Editing a minibinder against a Euzebyales PAS domain-containing protein

The target is a PAS domain-containing protein from Euzebyales, possibly just one domain of it.

Target sequence: MRSPRRGVGPRPLSLHERKMMSGASRPDGGGTAVVIVDRRWKVTHVSPRFTELLGWPPELVSGRSLADLAHPDDQGGFQAALHELDLLGFASLDCRVCHHTGGWWRLAGTMTGHQQLMTLLCEVQPQD

Starting binder: RRELRERLEREYREIRPGFRRAFREKAEARRRAGEISAREAEEIVEEKMRILDEFYAEEIERRAAQ

The two are predicted to dock like this:
Amino acid sequence: MRSPRRGVGPRPLSLHERKMMSGASRPDGGGTAVVIVDRRWKVTHVSPRFTELLGWPPELVSGRSLADLAHPDDQGGFQAALHELDLLGFASLDCRVCHHTGGWWRLAGTMTGHQQLMTLLCEVQPQD
Amino acid sequence: RRELRERLEREYREIRPGFRRAFREKAEARRRAGEISAREAEEIVEEKMRILDEFYAEEIERRAAQ
């Protein structure tokens, strides 16, 4: 399908507008999610927005590898993120993940970790 | 469970400063690049910290309800 627009036109939301829409659907179909994973990328916890945006019920994604949901061409980013985290104490991740009903969604964010767990705060949005 | 609540609170307390530093570094790089103002950089960092604070508060309550 061609690159359709989602709802309101291309105008980006201001920081104020995003704060006012906290917890609600954004015009671009995206939002902010939080995910906790272990060092093998197994999901231990997801925010409600993760499920709302990507369609994965928590019981179906818990214990699954976030890397296994990601596009095959984006796997190198997961390896790089672990390396960066070990070197710097934080890392970035930017990948495509599969929606539960199909299609690729961009997941881009920042993670830090302690001990055996990593917490990722990410923007999630549909990708055309 | 009190042990679970205390553990989750402790874990968040330990990672929270690292997130704030990481968000500040990324926002500062954007500010130096002219993409955002200093005020916008601060607002971005505080918004992301608020989201994390809310996530952990909700997760602790969810786990305590089990």

All structures and binding outcomes here were predicted by computer, and none was measured.

Round 1 tried p.Arg62Leu in the binder's second helix, where arginine grazed target Pro48. The prediction was essentially unchanged, and the starting design remained the current lead. Leucine made no lasting contact, but there had been little to lose.

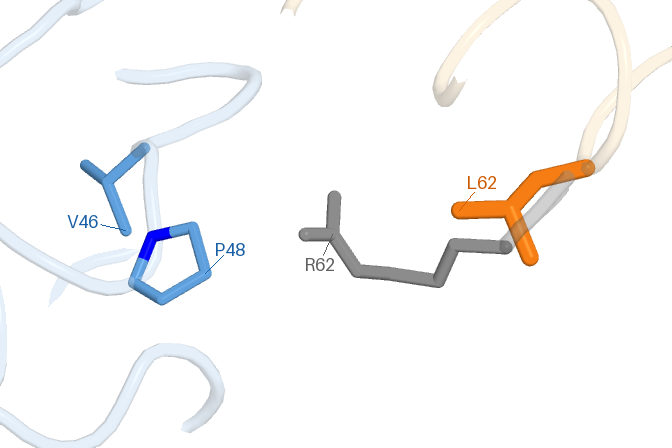
The p.Arg62Leu edit near target Val46 and Pro48, with the old side chain gray, the new orange and target residues blue. These views use one predicted model apiece and draw its polar contacts as dashes; the text goes by what most predictions agree on, which may be fewer bonds.

Round 2 combined p.Glu11Gln and p.Lys48Ala. Glutamate, in the first helix, lay against target His114, and lysine, in the second, against target Leu121. A large predicted loss followed. The binder could not be placed reliably, and either charge removal, or the shorter side chain at 48, might have been responsible.

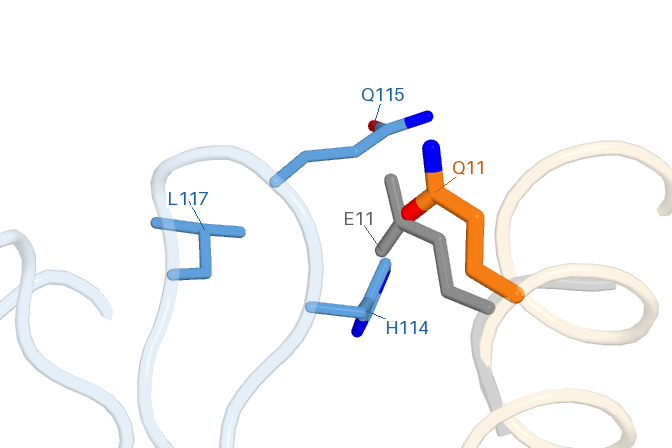
The p.Glu11Gln edit by target His114, Gln115 and Leu117, overlaid on the earlier pose.

Round 3, p.Arg62Glu, reversed the charge beside target Pro48. Predicted binding held level, and the edit was dropped. Glutamate found no steady partner, suggesting that charge here mattered little in this pose.

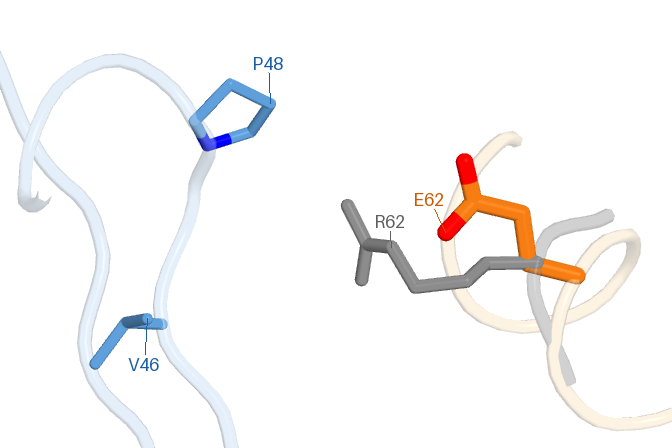
The p.Arg62Glu edit near target Val46 and Pro48.

Round 4 paired p.Ala22Asp with p.Tyr56Gly. Alanine rested on target Phe90, while tyrosine touched target Ile36 and hydrogen-bonded to Thr119. The predicted loss was large, leaving no dependable pose. A charge against an aromatic ring could have hurt, as could replacing tyrosine with flexible glycine.

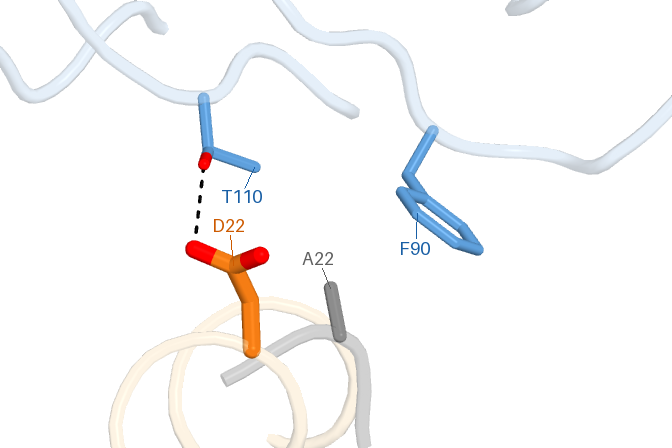
The p.Ala22Asp edit beside target Phe90 and Thr110.

Round 5 made p.Ala22Val, again at the contact with target Phe90. It brought a predicted gain and became the current lead. Valine kept Phe90 and reached target Thr110, although binder Lys26 lost its hydrogen bond to that threonine. The larger nonpolar group probably filled the space better.

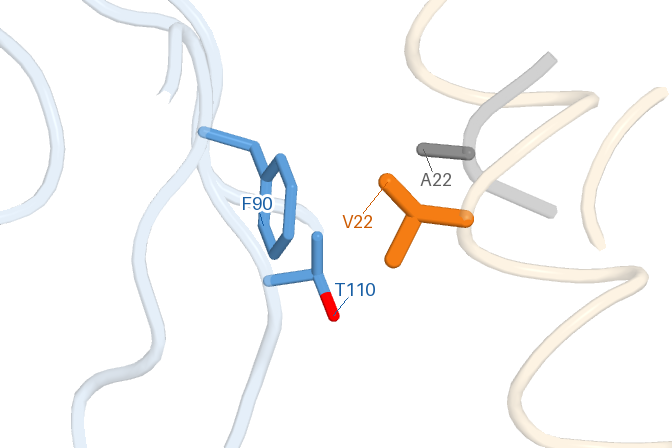
The p.Ala22Val edit with target Phe90 and Thr110.

Round 6 introduced p.Ile15His and p.Tyr56Trp. Isoleucine skimmed target Thr112, Gly113, His114 and Thr119, and tyrosine met target Ile36 and Thr119. Together they gave a large predicted loss. Histidine hydrogen-bonded to the target's His114 backbone and tryptophan kept tyrosine's contacts, but the binder shifted, separating its Arg63 from target His45. Either bulkier ring might have forced the move.

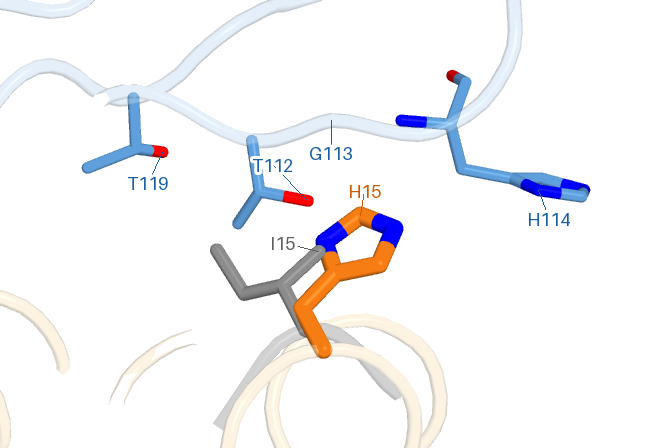
The p.Ile15His edit among target Thr112, Gly113, His114 and Thr119.

Round 7, p.Tyr12Val, changed a first-helix residue with no steady target contact. The predicted gain was large, and this became the current lead. Valine only brushed target Leu117, but the pose moved: binder Leu8 now lay against target Gln116 and Leu117, and binder Glu11 hydrogen-bonded to the Gln116 backbone. Removing the ring probably let the helix settle against this loop, outweighing contacts lost at target Met111, Val34 and His45.

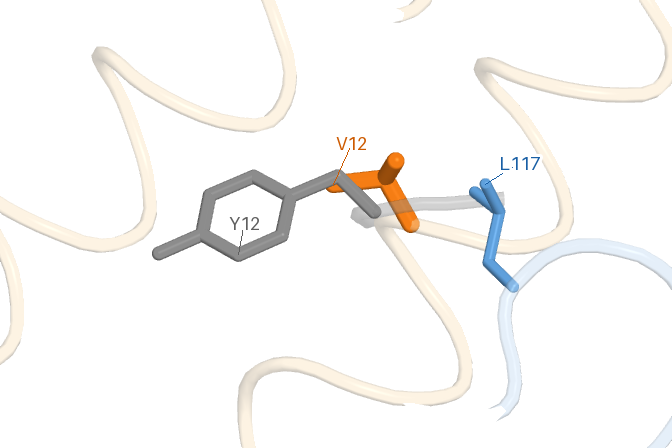
The p.Tyr12Val edit near target Leu117.

Round 8 tried p.Arg62Tyr, with arginine now resting on target His45. The model returned a large loss. Tyrosine made no stable contact, and binder Leu8 and Glu11 lost their hold on the target's Gln116 loop. The new pose seemed to depend on arginine, though the contacts do not explain so distant an effect.

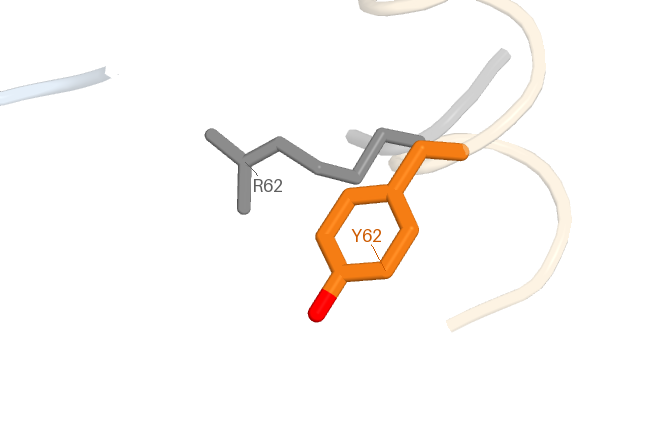
The p.Arg62Tyr edit, with the old binder overlaid on the new pose and no target residue close enough to draw.

Round 9, p.Ile51Val, shortened a second-helix residue touching target Thr32. There was no appreciable predicted change, so isoleucine stayed. Valine only grazed target Thr32 and Val34, suggesting that the missing methyl group had contributed little.

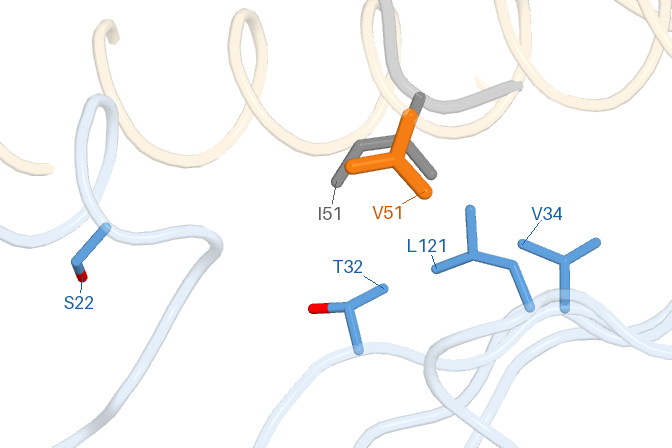
The p.Ile51Val edit near target Ser22, Thr32, Val34 and Leu121.

Round 10 joined p.Leu4Val and p.Arg63Lys. Leucine brushed target Gln116, while arginine hydrogen-bonded to that residue's side chain and backbone. The pair produced a large predicted loss. Neither replacement held a contact, and binder Leu8 and Glu11 slipped off Gln116. Lysine lacks arginine's branched hydrogen-bonding head, a plausible cause, though valine may have contributed.

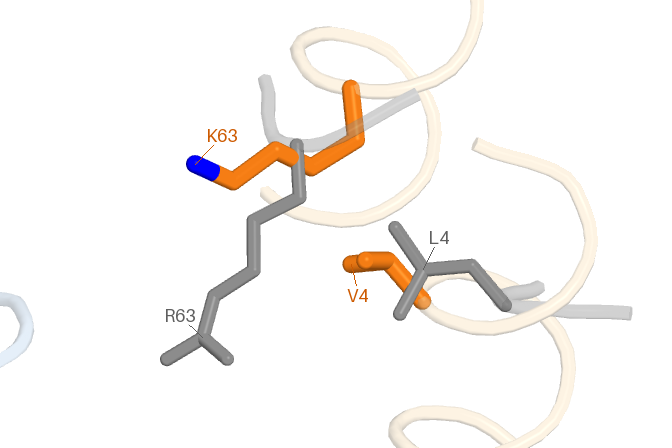
The p.Arg63Lys and p.Leu4Val edits, with the old binder overlaid on the new pose and no target residue within drawing range.

Round 11 applied p.Arg62Gln at the contact with target His45. The outcome was a large predicted loss. Glutamine had no lasting partner, the pose shifted, and binder Leu8 and Glu11 left the target's Gln116 loop. Polarity alone apparently could not replace arginine's reach or charge.

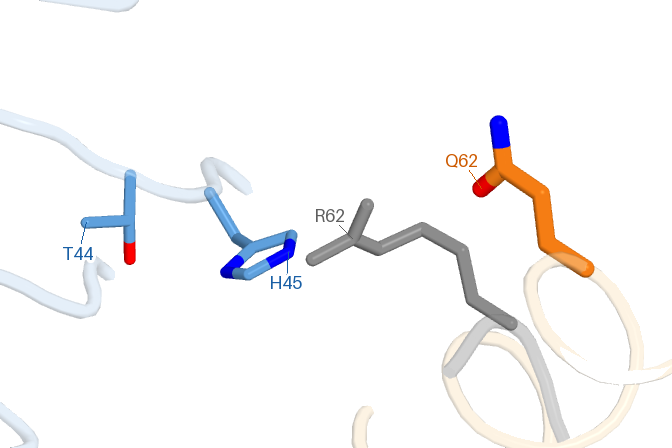
The p.Arg62Gln edit near target Thr44 and His45.

Round 12, p.Phe55Leu, altered a second-helix ring covering target Val34, Ile36, His45 and Ser47. A large loss was predicted, with no reliable placement of the binder. Leucine is hydrophobic too, but was probably too small to span this patch of sheet.

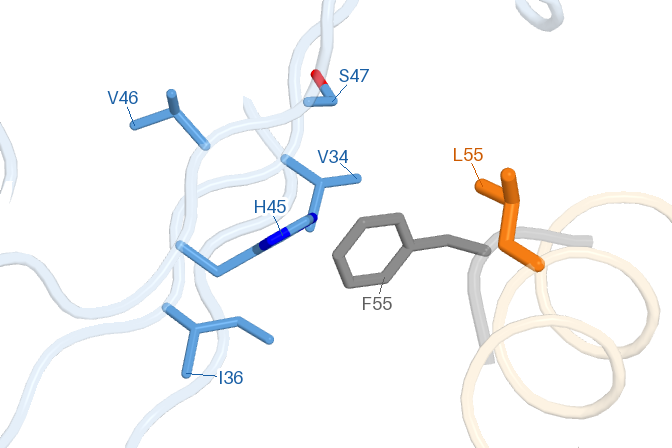
The p.Phe55Leu edit over target Val34, Ile36, His45, Val46 and Ser47.

Round 13 made p.Glu11Tyr. Glutamate lay along target Gln115 to Leu117, hydrogen-bonding to the backbone of Gln116 and Leu117. This caused a large predicted loss. Tyrosine held no contact, and the shifted binder also lost Leu8's packing. A carboxylate suits exposed backbone NH groups, which the ring likely could not engage.

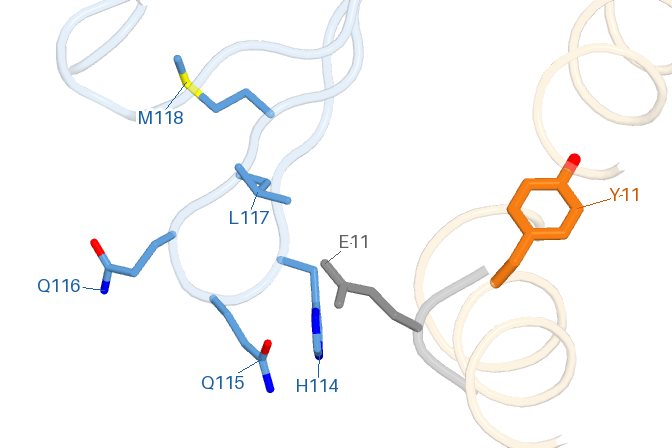
The p.Glu11Tyr edit beside target His114 to Met118.

Round 14, p.Arg21Pro, replaced a first-helix residue that just reached target Phe90. The predicted loss was large. Proline made no steady contact, and binder Leu8 and Glu11 came away from the target's Gln116 loop. Lacking a backbone NH, proline probably distorted the helix carrying them.

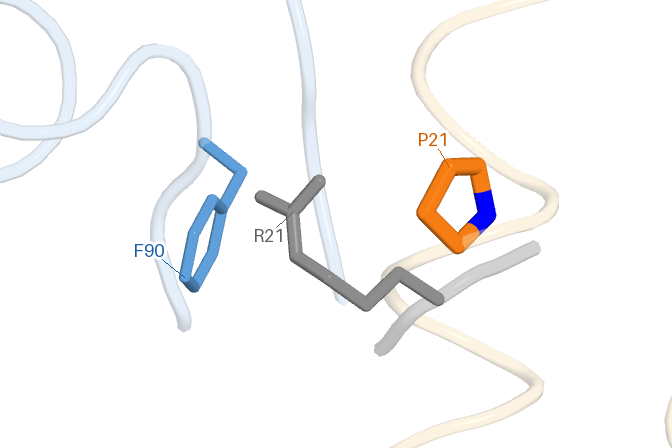
The p.Arg21Pro edit near target Phe90.

Round 15 tried p.Glu11Trp on the glutamate bonded to the target's Gln116 and Leu117 backbone. It scored as a large predicted loss. Tryptophan found no stable contact, and binder Leu8 left the loop as the pose moved. As with tyrosine, aromatic bulk seemed a poor substitute for hydrogen-bond acceptors.

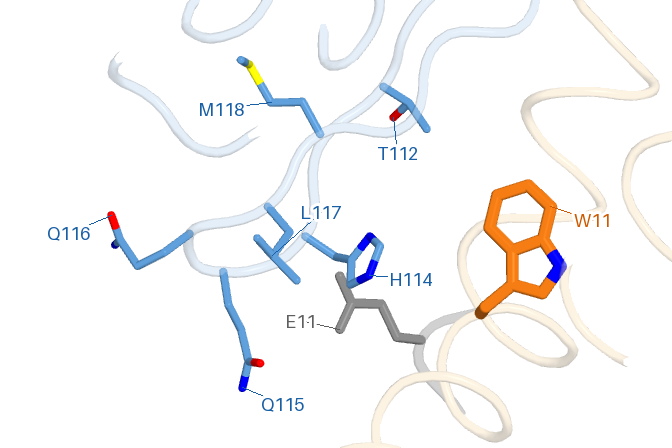
The p.Glu11Trp edit near target Thr112 and His114 to Met118.

Round 16 combined p.Ile15Asn and p.Gly18Val in the first helix. Isoleucine touched target Gly113 and Leu117, while glycine had no steady contact. A predicted gain made this the current lead. Asparagine met target Thr112 and hydrogen-bonded to the Leu117 backbone, and valine lay against target Phe90 and Thr112. The new bond, the added packing or both could explain the gain.

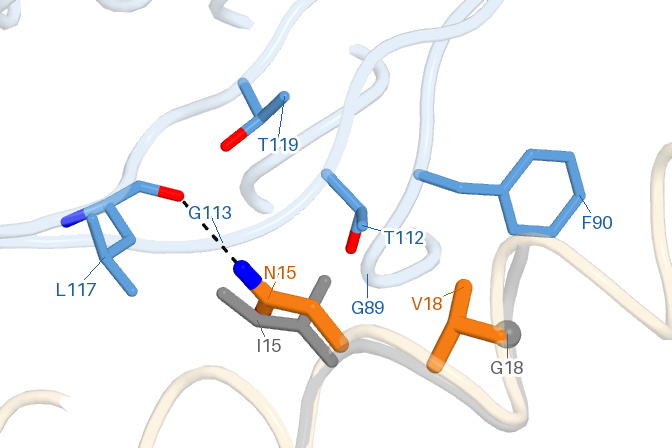
The p.Ile15Asn and p.Gly18Val edits among target Gly89, Phe90, Thr112, Gly113, Leu117 and Thr119.

Round 17 revisited p.Arg62Leu, with arginine now against target His45. The result was a predicted loss. Leucine made no lasting contact, and the binder moved, parting its Val18 from target Phe90 and breaking its Lys48 salt bridge with target Glu123. Unlike in round 1, arginine probably had a supporting role to lose.

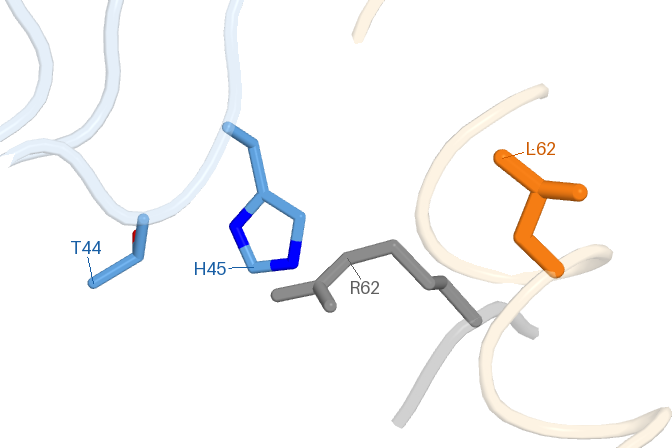
The p.Arg62Leu edit near target Thr44 and His45.

Round 18 paired p.Lys48His with p.Arg63Leu. Lysine touched target Leu121 and formed a salt bridge with Glu123, while arginine hydrogen-bonded to target Gln116. The prediction showed a large loss. Histidine kept Leu121 but only hydrogen-bonded to Glu123, leucine held no contact, and the pose shifted. Either the lost salt bridge or the lost Gln116 bonds could have been responsible.

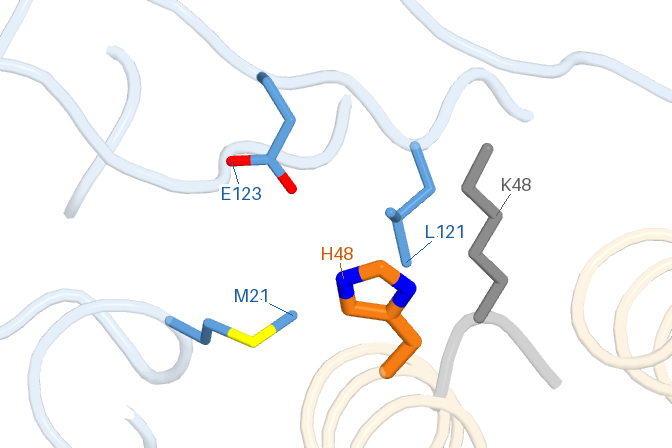
The p.Lys48His edit near target Met21, Leu121 and Glu123.

The best design came from round 16 and carried p.Tyr12Val, p.Ile15Asn, p.Gly18Val and p.Ala22Val. It showed a large predicted gain over the start, with a confidently modelled interface.

Final binder: RRELRERLEREVRENRPVFRRVFREKAEARRRAGEISAREAEEIVEEKMRILDEFYAEEIERRAAQ

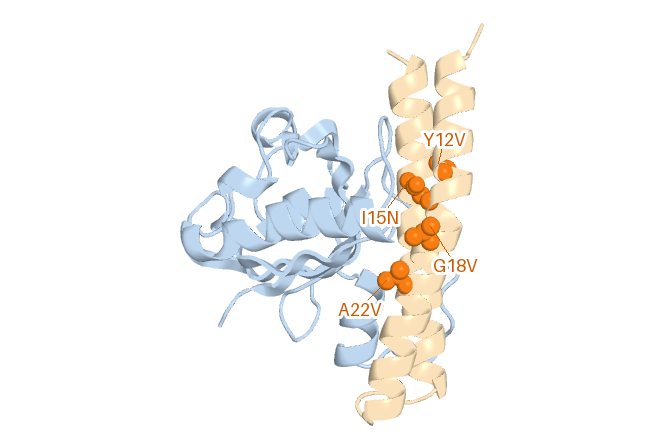
The final complex, with the target pale blue, the binder pale orange and changed side chains as orange spheres.

Against this target, the predictions favor a nonpolar face over the sheet: binder Val18 and Val22 by target Phe90, binder Phe19 across target Thr110 to Thr112, and binder Phe23 and Leu52 on target Leu121. They also favor aromatic rings at binder Phe55, over target Val34 and Ile36, and binder Tyr56, bonded to target Thr119.

At the target's Gln116 and Leu117 loop, the predictions favor hydrogen bonds from binder Glu11, Asn15 and Arg63, packing from Leu8, and a small residue at 12. Long, positive side chains suited binder positions 48, by target Glu123, and 62, by target His45. The support for Asn15, Val18, Lys48, Tyr56 and Arg63 came from paired edits and is less certain.

The predictions argue against aromatics at binder position 11, proline at 21, shrinking Phe55, and replacing Arg62 once the loop is engaged. Losing the Leu8 and Glu11 contacts with that loop repeatedly accompanied large predicted losses.